Biochemist: The target is the Gp84-like domain-containing protein from Luchadorvirus: MYKITVFKVGSSKTGEGSASSPQILLDHLKESSKRNGFEVRRHAHTGLPSGDLFRDGKLVALWGIEDIEAEVPA

The starting nanobody is: QVKLQQSGGGLVQPGGSLRLSCAASESISNPFVMGWYRQAPGNQRELVATILASGRIFYADSVKGRFTISRDNAKNTVYLQMNNLEPGDTAVYYCNLFQKNNNGLVVLYWGQGTQVTVSS

A model of the two together, with the target as the first chain:
């Protein structure tokens, strides 16, 4: 189970999502970013994906994917 | 309002070293993210290094093994130690800070920028 966290300028809440793979989270991030006019830039490093969001050439958010324990419904 | 004051840039020969500093005017509270970006003329501003409040660190592949980001919690200061500098490292370097303000909103602060020039 993977979790994406988005830390966006002007937001009072951290954006969060969960999925069974990092690619699902990346696809959702790209789709949401397209709707909101953000450019997704992925940091060039090894490991789980992380990156920035830009709008009109300005940095507006950080995002990162981490591995979490599987959530079991009660 | 947080102000980020940068220092430590300059002109250096290839293979040389520089240390950049970025001091916050106020205590930095969790959660936060600090980092270094750089921008050469005609290029987009790009990530160099990031340090999270947890101490987790990320580097751009182009600087990995040559640059080291560190933080002094007592001084609210982040550093970038740059070794084995190359002409391709020539840019204006900016530090930044993401953190929540007193209203709980995420704010991004930028330092004023410092020129690093690597030339023989």
């Amino acid at each position: 189970m993977y979790k994406i966290t988005v830390f966006k300028v002007g937001s009072s809440k951290t954006g969060e999502g969960s999925a069974s793979s990092p690619q699902i989270l990346l696809d959702h991030l790209k789709e949401s970013s397209k709707r909101n006019g953000f450019e997704v830039r992925r940091h060039a490093h090894t490991g789980l994906p992380s990156g920035d969001l830009f709008r009109d050439g300005k940095l507006v958010a950080l995002w990162g994917i981490e591995d979490i324990e599987a959530e079991v419904p009660a | 309002q947080v102000k980020l004051q940068q220092s430590g840039g300059g002109l250096v020969q290839p293979g040389g070293s520089l240390r950049l500093s970025c001091a916050a005017s106020e205590s930095i509270s969790n959660p936060f993210v600090m980092g270094w970006y750089r921008q050469a003329p005609g290029n987009q501003r790009e990530l160099v290094a990031t340090i999270l409040a947890s101490g987790r660190i990320f580097y751009a592949d182009s600087v990995k093994g040559r640059f080291t980001i560190s933080r002094d919690n007592a001084k609210n200061t982040v550093y970038l130690q740059m070794n084995n500098l190359e002409p391709g490292d020539t840019a204006v370097y900016y530090c930044n800070l993401f953190q929540k303000n007193n209203n709980g909103l995420v704010v991004l602060y930028w330092g004023q920028g410092t020129q690093v020039t690597v030339s023989s």

Structural biologist: Every structure and binding effect discussed here is computed, not measured.

Biochemist: Numbering each chain sequentially, what does Gly104Leu do in the nanobody's CDR3?

Structural biologist: Gly104 grazes target Ser11 and Ser12. The mutant ranks lower than the start, which remains our reference, the best design so far. Leucine only grazes the same serines, apparently adding bulk without useful packing.

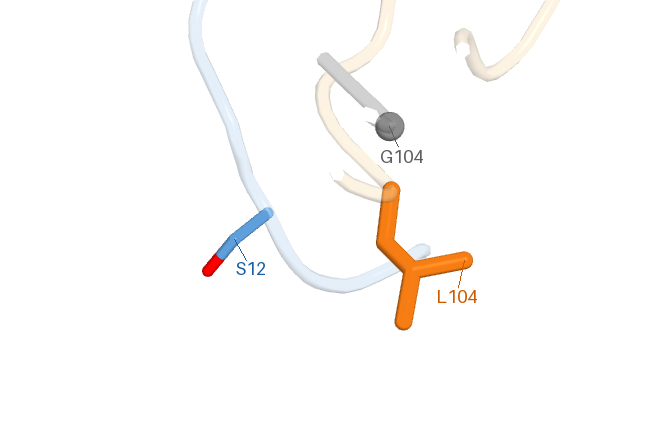
Gly104Leu beside target Ser12, with the old residue gray, the new orange and the target blue. These views use one predicted model apiece and draw its polar contacts as dashes; only those that persist from model to model count as bonds in the text.

Biochemist: What about Lys100Asn, also in CDR3?

Structural biologist: Lys100 hydrogen-bonds to the backbone of target Ser12. The replacement is predicted to weaken binding. No reliable pose emerges, but asparagine may be too short to reach that loop.

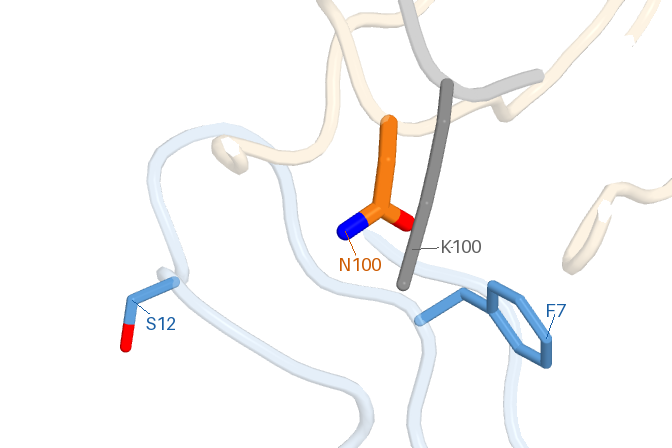
Lys100Asn near target Phe7 and Ser12.

Biochemist: And Val33Leu with Val106Asn?

Structural biologist: Val33 in CDR1 rests on target Leu62. Val106 in CDR3 lies against target Phe7, Lys8 and Val9, pairing its backbone with Gly10 and Ser11. This mutant ranks far lower. Its placement is uncertain; polar asparagine may suit that largely hydrophobic patch poorly, though either replacement could be responsible.

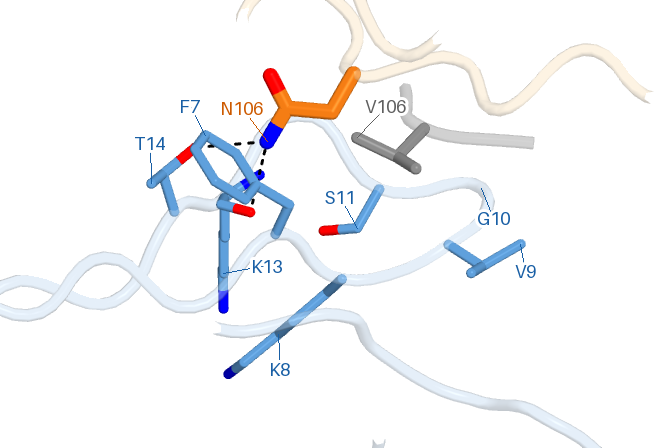
Val106Asn along target Phe7 through Ser11.

Biochemist: How about Asn96Gln and Leu105Phe in CDR3?

Structural biologist: Asn96 brushes target Leu59, and Leu105 sits against target Ser12. The pair ranks lower. Larger side chains might crowd the interface, but there is no dependable pose to explain the loss.

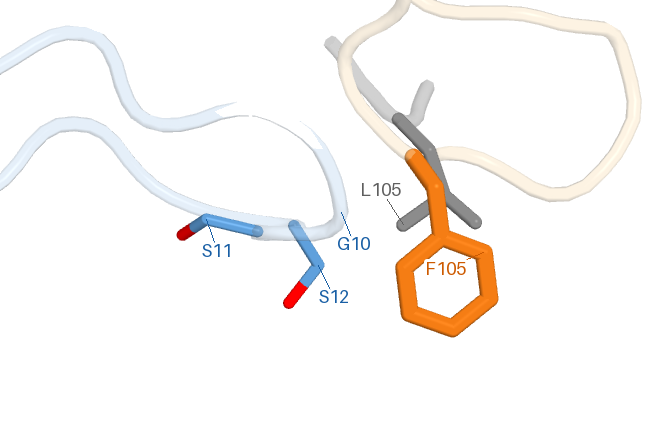
Leu105Phe beside target Gly10, Ser11 and Ser12.

Biochemist: What does Phe98Gln do?

Structural biologist: Phe98 in CDR3 covers target Phe7, Val9, Leu59, Ala61 and Leu62. Glutamine is predicted to weaken binding greatly. Its contacts are unresolved, but a polar amide probably cannot replace an aromatic ring on this hydrophobic surface.

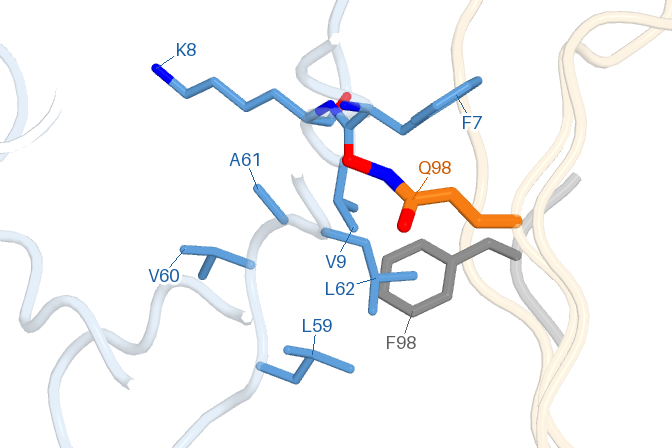
Phe98Gln among target Phe7, Val9, Leu59, Ala61 and Leu62.

Biochemist: And Phe98Val with Val106Asp?

Structural biologist: Both original residues contact target Phe7 and Val9. The mutant ranks far below the reference and has no trustworthy pose. Shrinking one hydrophobic side chain and charging the other could each spoil the packing.

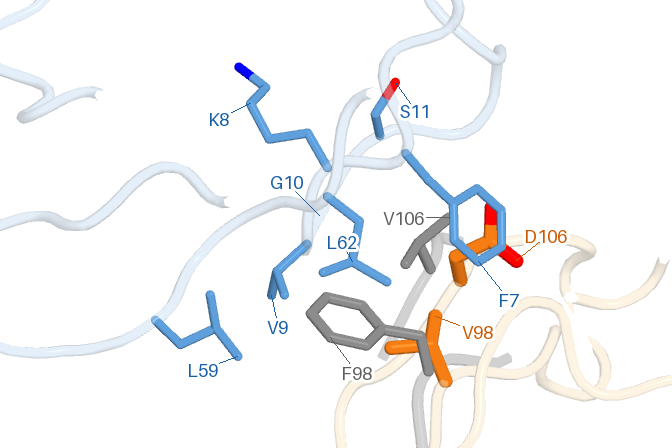
Phe98Val and Val106Asp laid onto the reference pose, near target Phe7, Val9, Leu59 and Leu62.

Biochemist: What about Lys100Val with Val106Glu?

Structural biologist: Lys100 bonds to target Ser12, while Val106 follows target Phe7 through Ser11. Predicted binding weakens sharply. The geometry is uncertain; burying glutamate's charge is a plausible cost, though its effect isn't isolated.

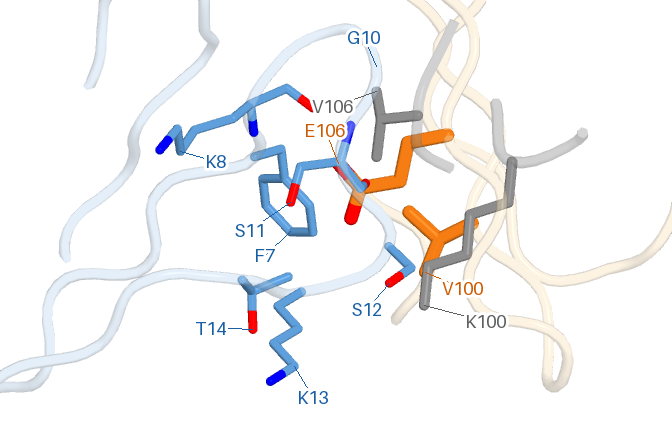
Lys100Val and Val106Glu near target Phe7, Lys8 and Gly10 through Thr14.

Biochemist: How does Leu108Tyr fare?

Structural biologist: Leu108 in CDR3 leans on target Leu59. Tyrosine ranks much lower. It cannot be placed confidently, but its larger, hydroxyl-tipped ring may not fit there.

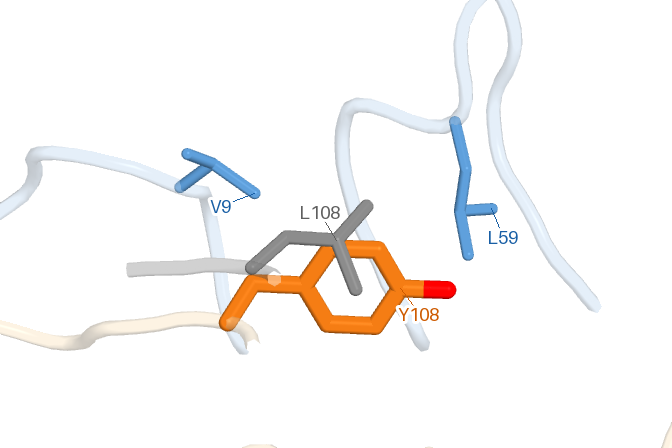
Leu108Tyr beside target Val9 and Leu59.

Biochemist: And Phe58Ile in CDR2?

Structural biologist: Phe58 has no consistent target contact. This mutant ranks higher and becomes the reference. Ile58 packs against target His45. Nanobody Ala53 now meets target Phe7, and nanobody Ser54 and Arg56 hydrogen-bond to target Glu66 and the Leu48 backbone, respectively, although Phe98 loses target Val9. The smaller, branched side chain may let CDR2 settle closer.

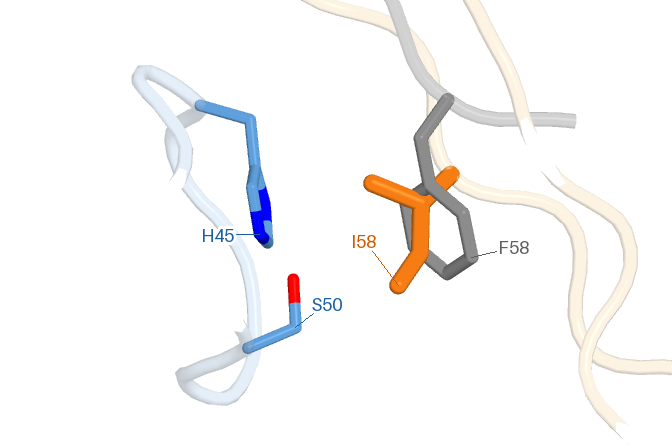
Phe58Ile near target His45 and Ser50.

Biochemist: What do Lys100Leu and Gly104Ser do on that background?

Structural biologist: Here Lys100 bonds to target Ser12 and rests on Thr14, while Gly104 skims target Ser11 and Ser12. The pair is predicted to strengthen binding, and both join the reference. Leu100 packs against target Lys13, Ser104 lightly touches target Ser11 through Lys13, and Val106 gains packing with target Ser11. Leucine against lysine's hydrocarbon stem may repay the lost hydrogen bond, but neither replacement can be credited alone.

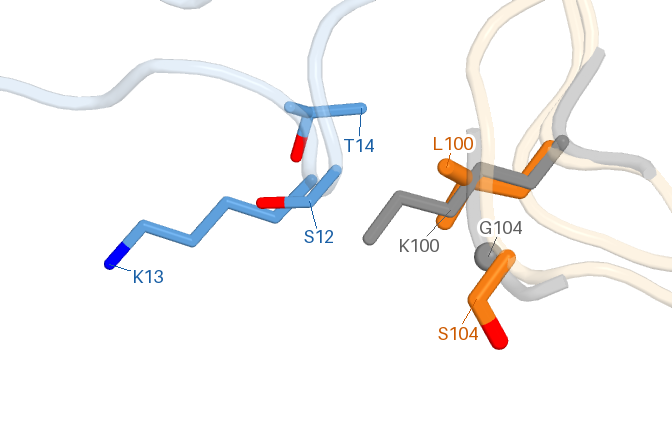
Lys100Leu and Gly104Ser beside target Ser12, Lys13 and Thr14.

Biochemist: How about Phe98Asp with Leu108Phe?

Structural biologist: Phe98 covers target Phe7, Leu59, Ala61 and Leu62; Leu108 now contacts target Val9 and Leu59. The mutant ranks far lower, without a reliable pose. Charge on the hydrophobic patch and crowding beside it could both contribute.

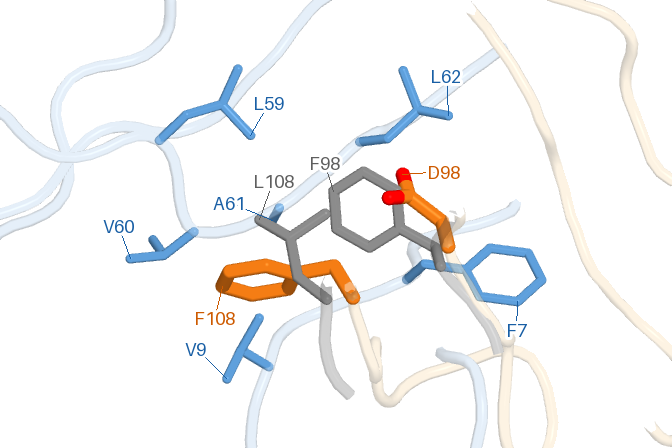
Phe98Asp and Leu108Phe laid onto the reference pose, near target Phe7, Val9 and Leu59 through Leu62.

Biochemist: And Thr50Phe with Val106Trp?

Structural biologist: Thr50 in CDR2 just reaches target Leu62, and Val106 runs along target Phe7 through Ser11. Together the replacements are predicted to weaken binding greatly. Phe50 meets target His43. Trp106 keeps the backbone bonds but loses target Lys8 and Val9. Nanobody Pro31 and Ala53 also leave target Phe7, and Leu100 leaves target Lys13, suggesting that one or both rings pry the surfaces apart.

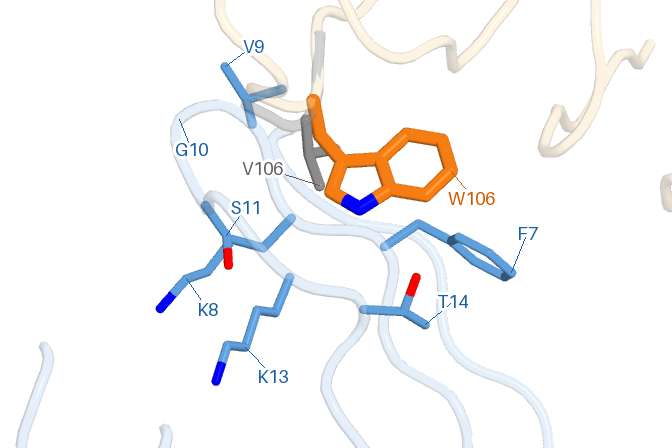
Val106Trp along target Phe7 through Ser11.

Biochemist: What happens with Leu108Pro?

Structural biologist: Leu108 lies against target Val9 and Leu59. Proline ranks far lower. Its position is unclear, but it may both remove packing and distort the CDR3 backbone.

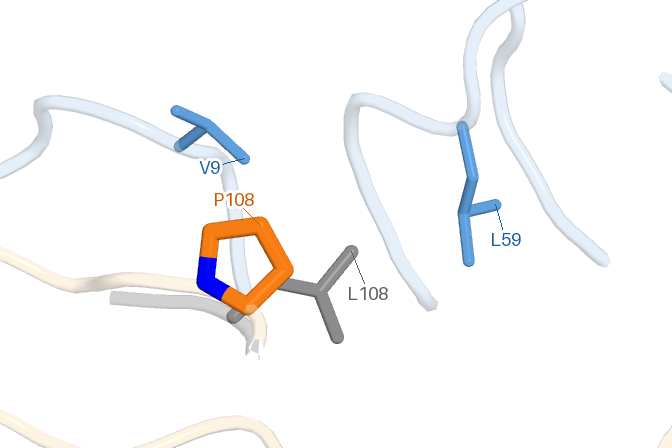
Leu108Pro beside target Val9 and Leu59.

Biochemist: What about Ser54Arg with Gln99Leu?

Structural biologist: Ser54 hydrogen-bonds to target Glu66, and Gln99 in CDR3 grazes target Phe7. This mutant ranks lower. Arg54 packs against Glu66 and forms a salt bridge with it, but approaches target Lys3, whose like charge may offset the gain. Leu99 still only grazes Phe7, and its share is unknown.

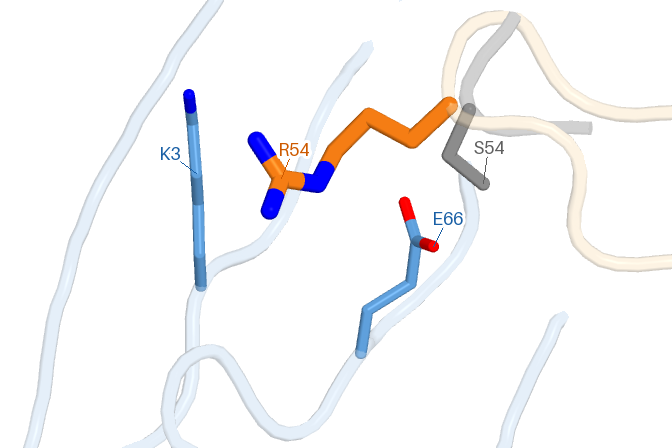
Ser54Arg near target Lys3 and Glu66.

Biochemist: And Thr50Ile?

Structural biologist: Thr50 makes only glancing contact with target Leu62. The ranking is essentially unchanged, so the reference keeps threonine. Ile50 packs against Leu62, and nanobody Tyr37 gains a hydrogen bond to target His43. The contacts don't explain why no benefit follows.

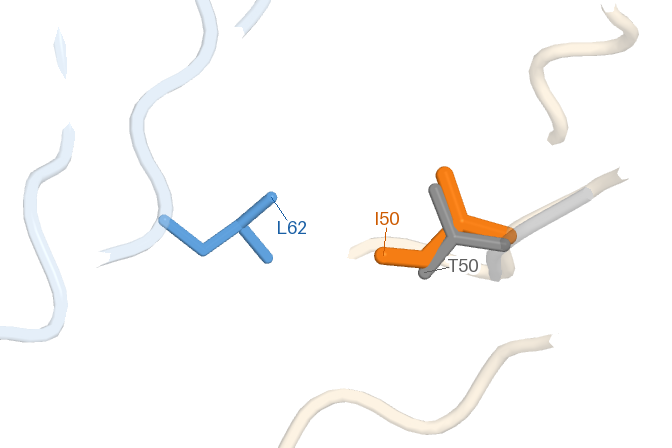
Thr50Ile beside target Leu62.

Biochemist: How do Leu100Ala and Leu108Val fare?

Structural biologist: Leu100 rests on target Lys13, and Leu108 on target Val9 and Leu59. Binding is predicted to weaken. Ala100 merely brushes target Phe7 and Thr14, while Val108 keeps Val9 but loses Leu59. Both side chains may be too short.

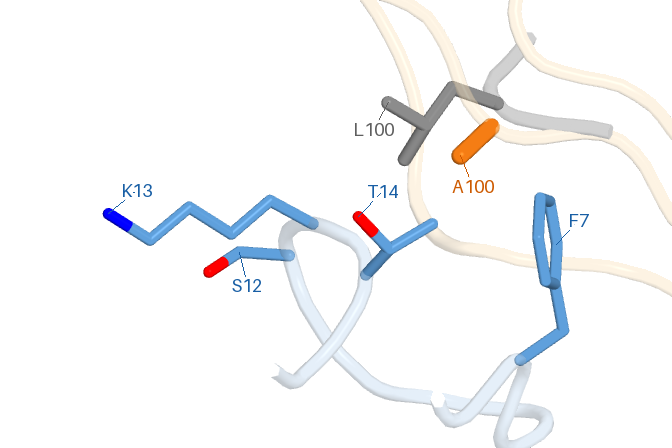
Leu100Ala near target Phe7, Ser12, Lys13 and Thr14.

Biochemist: And Arg56Phe with Leu108Ala?

Structural biologist: Arg56 in CDR2 now lies against target Glu66, and Leu108 spans target Val9 and Leu59. The mutant ranks much lower. Phe56 finds no lasting contact, Ala108 hardly reaches Val9, and Val106 loses its packing with target Ser11. Lost packing at either replaced position could account for this.

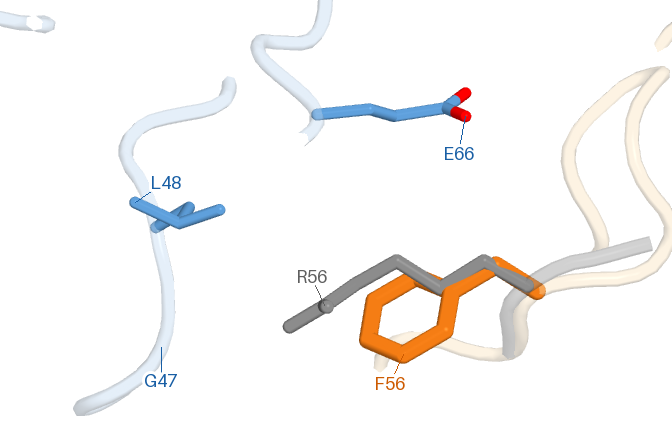
Arg56Phe near target Gly47, Leu48 and Glu66.

Biochemist: Which design ranks highest overall?

Structural biologist: The one carrying Phe58Ile, Lys100Leu and Gly104Ser. It ranks far above the start, with moderate confidence in its predicted interface: QVKLQQSGGGLVQPGGSLRLSCAASESISNPFVMGWYRQAPGNQRELVATILASGRIIYADSVKGRFTISRDNAKNTVYLQMNNLEPGDTAVYYCNLFQLNNNSLVVLYWGQGTQVTVSS

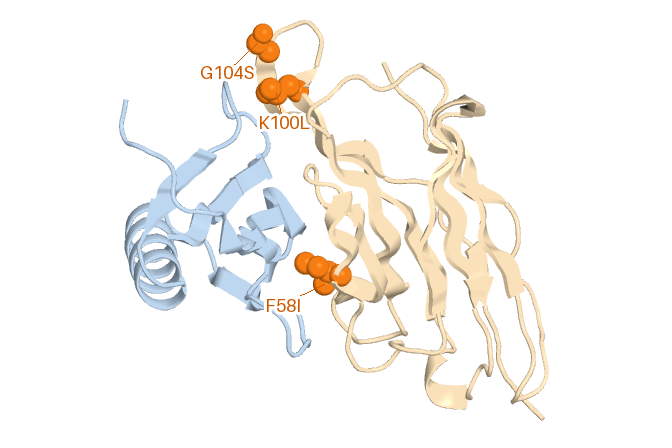
The final complex, with the target pale blue, the nanobody pale orange and the replaced side chains as orange spheres.

Biochemist: So what does this target want from a binder?

Structural biologist: The predictions favor well-fitted hydrophobic side chains over target Phe7, Val9, Leu59 and Leu62: aromatic Phe98, medium-sized Leu108 and compact Val106, whose backbone pairs with target Gly10 and Ser11. Around that core, they favor Ile58 against target His45, and Leu100 against target Lys13 in combination with small Ser104. Framework Tyr37 and Trp110 also cover target Leu59, though no mutant tests them.

They disfavor glutamine at nanobody position 98, tyrosine or proline at 108, asparagine at 100 and leucine at 104. Less directly, the paired replacements argue against charge at 98 or 106, extra bulk at 106, shortening Leu108, and placing a positive charge near target Lys3.